The target is a bacterial transcriptional regulator of the TetR family. Its binding site combines helical residues (Asn35, Arg36, Val46, Gly47, Thr48, Tyr50, Arg51, Arg56) with loop residues (Asp32, Val33, Pro34, Gly45, Pro54, Thr55).

Target sequence: MAPSNRLRADAKRSEEAVIKAARDLFAAEGIDVPNRTIAQAANVGVGTLYRRFPTRADLIAAVFRQEIDACARAAGELAGTQPPFEALADWLRRFAAFIMTKRGFSTALHSGDSAYAGLPVHFEERLYPALDGLLAEVRKVKAIRADVTADDLVKAVARLVAPEDTGLGERMLEILIDGLRAN

Starting minibinder, 73 residues: MEELIKEIEEEVEKLKKFSSPEAKNAINQGESIIKAYRRVKHTISEKDYEQFKEDHKIMIEELREQIKEEENQ

Co-folded model of the target and the binder:
């Protein structure tokens, strides 16, 4: 148990470190950051990166999978610390930021690489339940207009945000959020 | 690409005569890289392949240094 379990724990921490380093470097420098730079930032040998993520698409997919999970986890965290409508509003702002990041990588993501094949399903399995939970709490206190669904919000936010005009997207998102409030 | 993978395989094979934890770790890492790249060899982009070629030199040197360390013990 101990040696095998310790080795699995070390491998998981190395993978998490690589994904975190890649996310931060992609945000700062773009997706063409060399693997050597990512490995150095993660404090792992470059072989560790190649063993886990042999292609750039594998690494990009892992970053987005982690971002989806973080966005889903944020719903519970926000619900625990704020009134229901404010939790929903803050979550929608985080979701918009995720969408903006995704659109900034759109050329790579639309390449058709099989590494990305699981992302839409993962998105649906993680984000829709998180948003449904937030909506349920807001409805319970009657703080939201009656005719809004999770699917409406996902589609509306995705259409409002664009990486080339973040100011307009931010303004339209706030107008959407204000319009959600019950009278 | 297969030539680069075979070079890793050859160095990993040399490590298999040693039993230290460091040798076992190097073997496991090398075998995992070999397996990963054989899986993607038909779909890997030219850009990914060029990056792997450059970093492969580093991985080979590290394997060779580990072999030297094992031989000196």
């Amino acid at each position: 148990m101990a040696p095998s379990n310790r080795l699995r724990a070390d491998a998981k921490r190395s993978e998490e470190a690589v994904i975190k380093a890649a996310r931060d470097l992609f945000a700062a420098e773009g997706i063409d950051v060399p693997n050597r730079t990512i490995a150095q930032a993660a404090n792992v040998g470059v072989g560790t990166l190649y063993r886990r993520f042999p292609t750039r698409a594998d690494l990009i997919a892992a970053v987005f999978r982690q971002e989806i999970d973080a966005c889903a986890r944020a719903a519970g965290e926000l619900a625990g610390t704020q009134p229901p409508f404010e939790a929903l509003a803050d979550w929608l702002r985080r979701f918009a930021a995720f969408i903006m990041t995704k659109r900034g990588f759109s050329t790579a993501l639309h390449s058709g690489d099989s590494a990305y094949a699981g992302l839409p399903v993962h998105f649906e399995e993680r984000l829709y339940p998180a948003l449904d939970g937030l909506l349920a709490e807001v409805r319970k206190v009657k703080a939201i207009r009656a005719d809004v669904t999770a699917d409406d919000l996902v589609k509306a936010v995705a259409r409002l945000v664009a990486p080339e005009d973040t100011g307009l997207g931010e303004r339209m998102l706030e107008i959407l959020i204000d319009g959600l409030r019950a009278n | 690409m297969e030539e680069l993978i075979k070079e890793i395989e050859e160095e990993v094979e040399k490590l298999k005569k040693f039993s230290s934890p460091e040798a076992k770790n190097a073997i496991n890492q090398g075998e995992s890289i070999i397996k990963a790249y054989r899986r993607v060899k038909h779909t890997i982009s030219e850009k990914d392949y060029e990056q792997f070629k450059e970093d492969h030199k580093i991985m080979i040197e590290e394997l060779r240094e580990q072999i030297k360390e094992e031989e000196n013990q």

All structures and outcomes here are computed rather than measured, with effects on binding inferred from models of the complex. Each mutant carries substitutions in the binder and is compared with the baseline, the best design so far.

## Ser32 to Asp, Ile58 to Tyr

Ser32 on helix 2 rests against target Arg51, and Ile58 on helix 3 against target Arg36 and Val46. What happens when they become Asp and Tyr?

The pair is predicted to be very harmful, leaving no reliable binding pose, and is dropped. Tyrosine may be too bulky here, but neither substitution can be blamed separately.

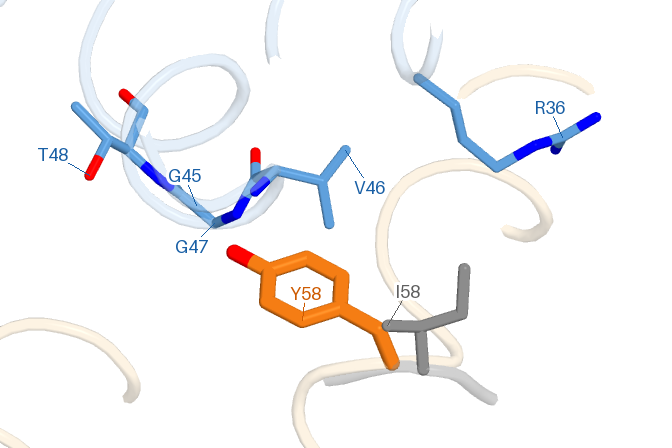
Ile58 to Tyr is overlaid on the baseline pose, with the old side chain gray, the new one orange and target residues, including Arg36 and Val46, blue. In every panel, a dashed line is a polar contact in that particular model; the text goes by what most predictions agree on, which may be fewer bonds.

## Gln51 to Glu, Phe52 to Tyr

On helix 3, Gln51 touches target Pro34 and hydrogen-bonds with Asn35 and Tyr50, while Phe52 leans on that same tyrosine. How do Glu51 and Tyr52 compare?

Together they are predicted to be deleterious, so the baseline stands. Glu51 forms a salt bridge with target Arg56, and Tyr52 hydrogen-bonds to the target's Pro54 backbone. However, binder Asp48 lets go of target Thr55 and Arg56, and binder Val40 of target Pro54. These losses may outweigh the gains.

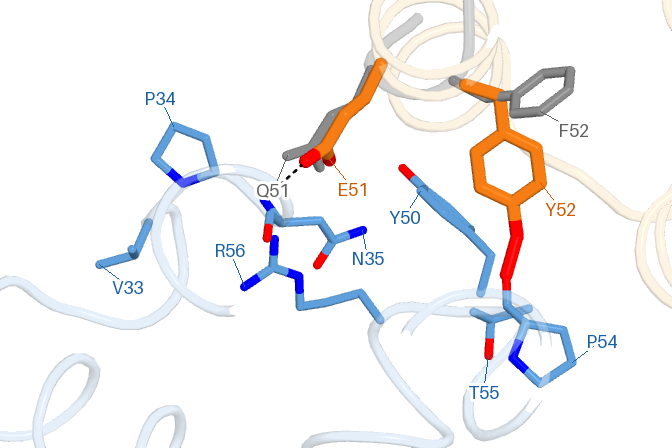
Gln51 to Glu and Phe52 to Tyr appear with target Asn35, Tyr50, Pro54 and Arg56.

## Phe52 to Arg

What if only Phe52 changes, trading its ring beside target Tyr50 for arginine?

This is predicted to be harmful and is not kept. Arg52 still touches Tyr50 and bonds to the target's Pro54 backbone, and binder Arg39 pairs with target Asp58, but binder Asp48 again loses its contacts. A hydrogen-bond donor at position 52 may pull helix 3 out of place.

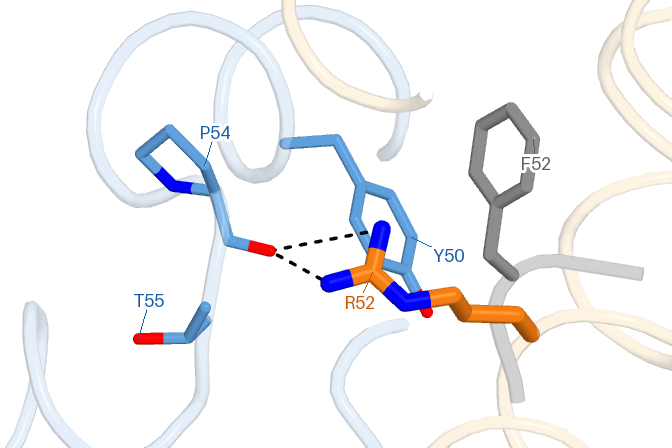
Phe52 to Arg is shown beside target Tyr50, Pro54 and Thr55.

## Arg39 to Leu

In the baseline, Arg39 on helix 2 has no consistent partner on the target. What does leucine do there?

The substitution is predicted to be neutral and is not adopted. The modelled pose changes, with Leu39 meeting target Leu176, outside the site, so it says little about the original interface.

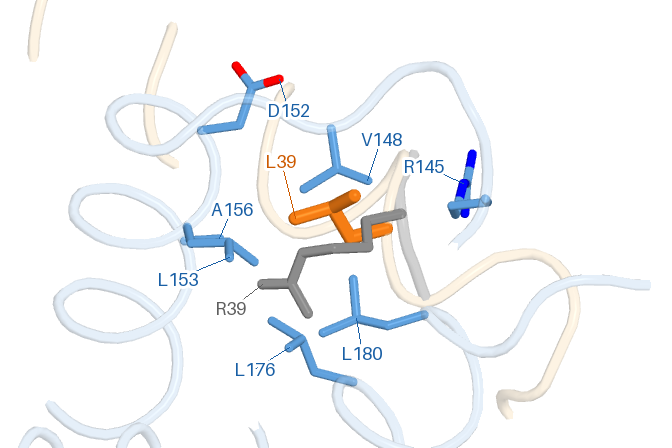
Arg39 to Leu appears near target Leu176, with the baseline overlaid on the mutant's pose.

## Asp55 to Leu, Ile58 to Leu

Asp55 on helix 3 makes a salt bridge with target Arg36, hydrogen-bonds to target Tyr50 and, like Ile58, touches target Val46. What follows if both binder residues become leucine?

The mutant is predicted to be strongly deleterious, lacks a dependable pose and is discarded. Leucine can make neither of aspartate's polar bonds, a plausible cause, although position 58 may contribute.

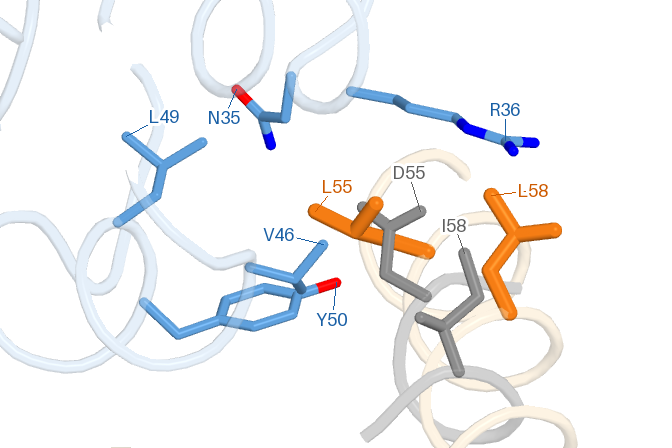
Asp55 to Leu and Ile58 to Leu are drawn with target Arg36, Val46 and Tyr50.

## Asp55 to Trp

How does the design fare when Asp55 alone, the partner of target Arg36 and Tyr50, becomes tryptophan?

Tryptophan is predicted to be very harmful, with no convincing complex, so Asp55 stays. The large, uncharged ring probably crowds a spot suited to a small carboxylate.

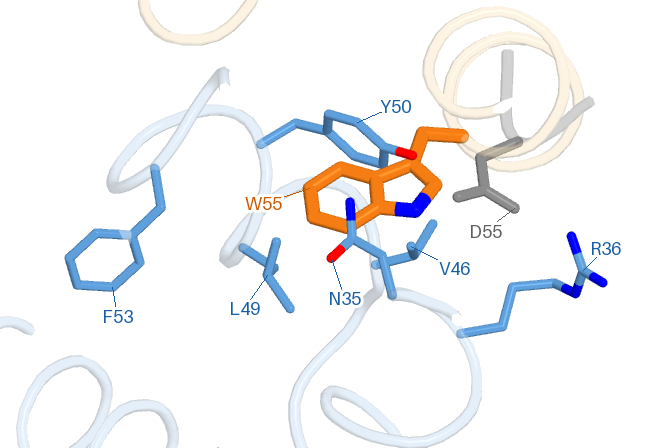
Asp55 to Trp is overlaid on the baseline pose near target Arg36 and Tyr50.

## Asp48 to Glu, Asp55 to Ser

Asp48 on helix 3 touches the target's Thr55 and bonds to its Arg56 backbone, while Asp55 holds target Arg36 and Tyr50. What comes of Glu48 with Ser55?

Predicted to be severely deleterious, the combination yields no trustworthy pose and is set aside. Serine is small and polar but cannot form a salt bridge, which may matter, as may the extra length at position 48.

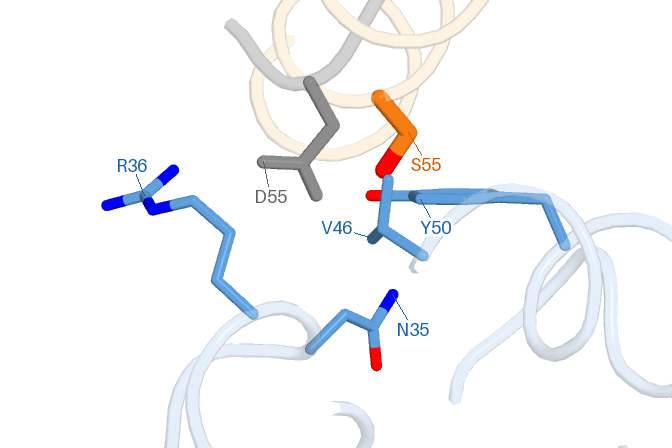
Asp55 to Ser is placed on the baseline pose beside target Arg36 and Tyr50.

## Ile33 to Gln

Ile33 on helix 2 lies against target Gly47 and Arg51. What is the effect of glutamine?

It is predicted to be very harmful, leaving the binder's placement uncertain and the baseline unchanged. Covering glycine and the hydrocarbon part of arginine probably suits a nonpolar side chain better than an amide.

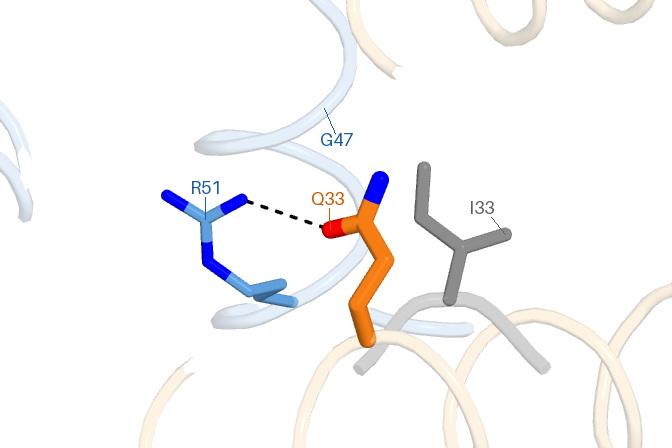
Ile33 to Gln is shown with target Gly47 and Arg51.

## Ala36 to Gln

Ala36 on helix 2 meets target Pro54. What if it becomes glutamine?

The change is predicted to be strongly deleterious and is rejected. No clear pose emerges, perhaps because the helix lies too close to the target for a longer side chain.

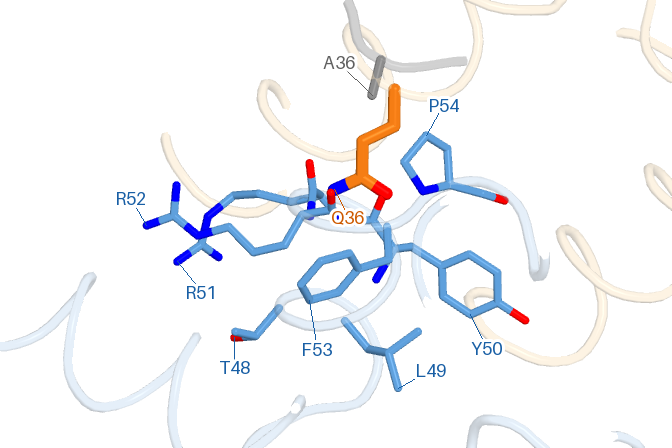
Ala36 to Gln is overlaid on the baseline pose near target Tyr50, Arg51 and Pro54.

## Ala36 to Leu, Asp55 to Glu

Ala36 touches target Pro54, and Asp55 bridges to target Arg36. How do leucine and glutamate, respectively, perform?

They are predicted to be very harmful together, giving no reliable pose, and neither is kept. Each preserves the original chemistry while adding length, which suggests a problem of fit at one or both positions.

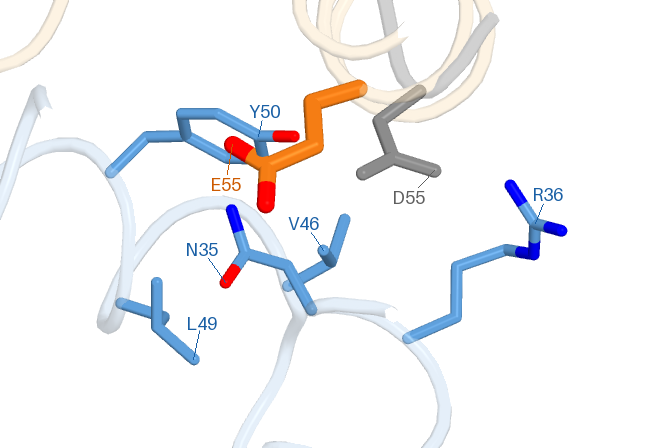
Asp55 to Glu is set on the baseline pose near target Arg36, Val46 and Tyr50.

## Glu54 to Asn, Asp55 to Glu

On helix 3, Glu54 only grazes target Arg36, which Asp55 engages directly. What results from Asn54 with Glu55?

This mutant is also predicted to be highly deleterious, has no settled pose and is dropped. Glutamate may misplace the carboxylate, though it is never tested alone at position 55.

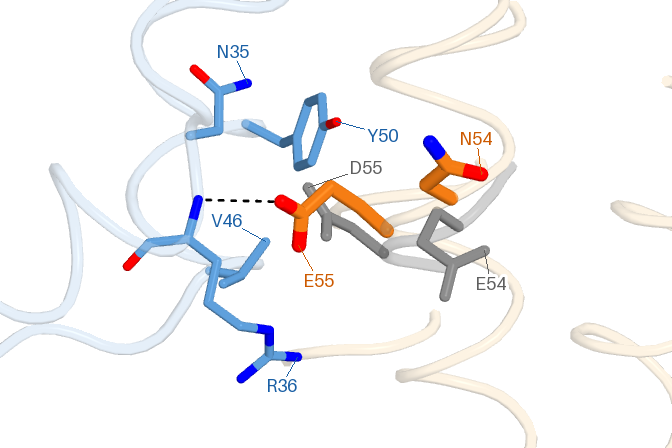
Glu54 to Asn and Asp55 to Glu appear with target Asn35, Arg36 and Tyr50.

## Glu13 to Lys, Ile58 to Gln

Glu13 on helix 1 makes no lasting target contact, whereas Ile58 covers target Arg36 and Val46. What do Lys13 and Gln58 bring?

The pair is predicted to be very harmful, without a credible pose, so the starting design remains the baseline. Lost nonpolar packing at position 58 is one possible cause, but the charge reversal cannot be excluded.

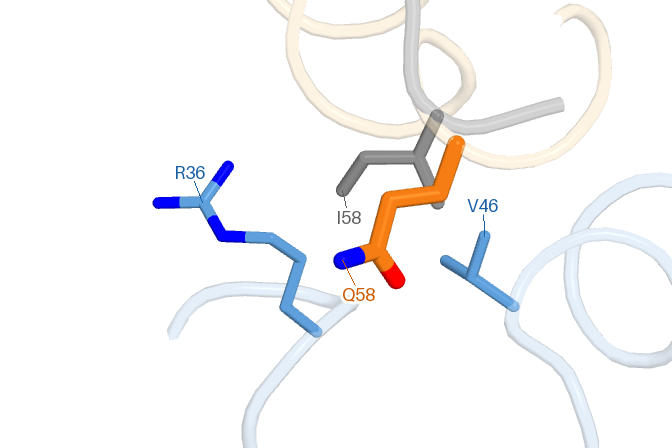
Ile58 to Gln is overlaid on the baseline pose beside target Arg36 and Val46.

## Ile33 to Leu, Lys35 to Tyr

On helix 2, Ile33 contacts target Gly47 and Arg51, while Lys35 has no regular partner. What happens with Leu33 and Tyr35?

The pair is predicted to be highly beneficial and becomes the baseline. Leu33 settles against target Tyr50, Tyr35 against target Arg51, and binder Gln29 gains contacts with target Gly45 and Gly47, though helix 3 gives up some interactions. Helix 2 probably seats better, but neither substitution can claim the credit alone.

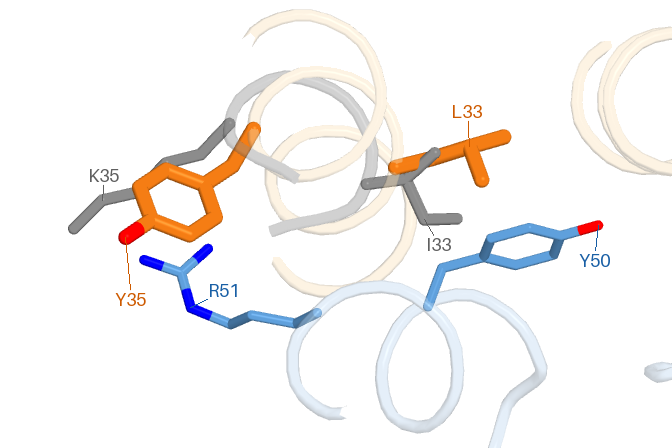
Ile33 to Leu and Lys35 to Tyr appear with target Tyr50 and Arg51, the earlier binder overlaid on the mutant's pose.

## Gln29 to Tyr, Met59 to His

Gln29 on helix 2 now hydrogen-bonds to the target's backbone from Val46 to Thr48 and to its Thr48 side chain. Met59 on helix 3 just brushes target Val46 and Gly47. How do Tyr29 and His59 fare?

They are predicted to be severely deleterious, with no dependable pose, and are not retained. Tyrosine probably cannot reproduce the amide's hydrogen bonds, although histidine may share the blame.

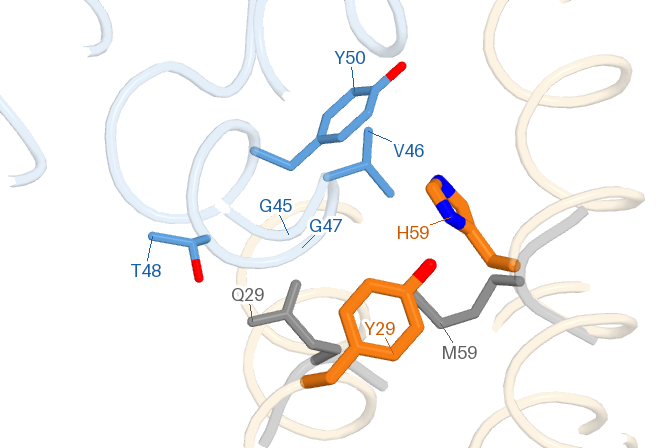
Gln29 to Tyr and Met59 to His are overlaid on the baseline pose near target Val46, Gly47 and Thr48.

## Ser32 to Asp

Binder Ser32 now touches target Gly47 and Arg51. What does aspartate do on its own?

It is predicted to be helpful and joins the baseline. Binder Asp32 keeps both contacts and adds a salt bridge with Arg51, the likely source of the gain. Binder Glu62 also pairs with target Arg36, and Phe52 takes over from Ala36 against target Pro54. The first mutant's result may therefore reflect Tyr58 or the different baseline.

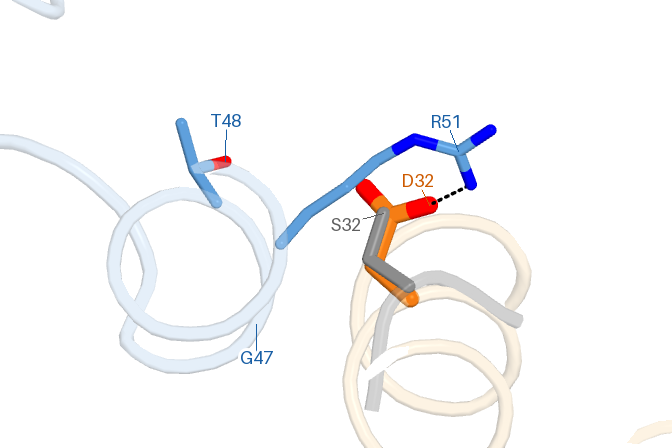
Ser32 to Asp is drawn with target Gly47, Thr48 and Arg51.

## The resulting design

The best design combines Ser32 to Asp, Ile33 to Leu and Lys35 to Tyr, together predicted to be highly beneficial relative to the start.

Final sequence: MEELIKEIEEEVEKLKKFSSPEAKNAINQGEDLIYAYRRVKHTISEKDYEQFKEDHKIMIEELREQIKEEENQ

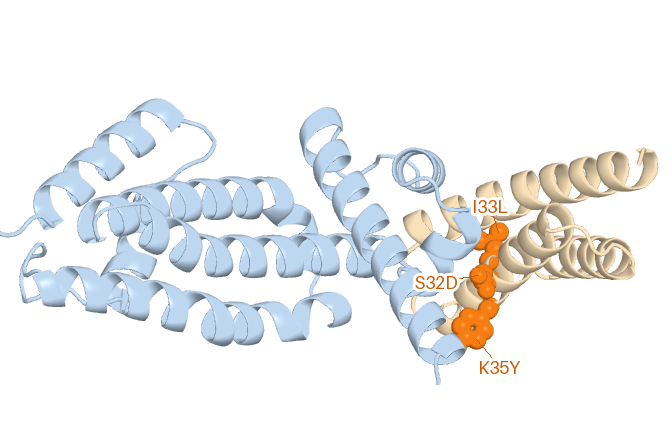
The final complex shows the target in pale blue, the binder in pale orange and the substituted side chains as orange spheres.

On binder helix 2, the predictions favor an amide at position 29 for the target's Val46 to Thr48 backbone, an acid at 32 for target Arg51, and a small residue at 36. They also favor nonpolar Leu33 together with aromatic Tyr35, against target Tyr50 and Arg51.

On helix 3, they favor keeping Asp55 for target Arg36 and Tyr50, and Phe52 for target Tyr50 and Pro54. Binder Asp48, Gln51 and Ile58 also appear worth keeping, though they change only in paired substitutions. The models argue against replacing Asp55, enlarging Ala36, or putting polar side chains at positions 33 and 52.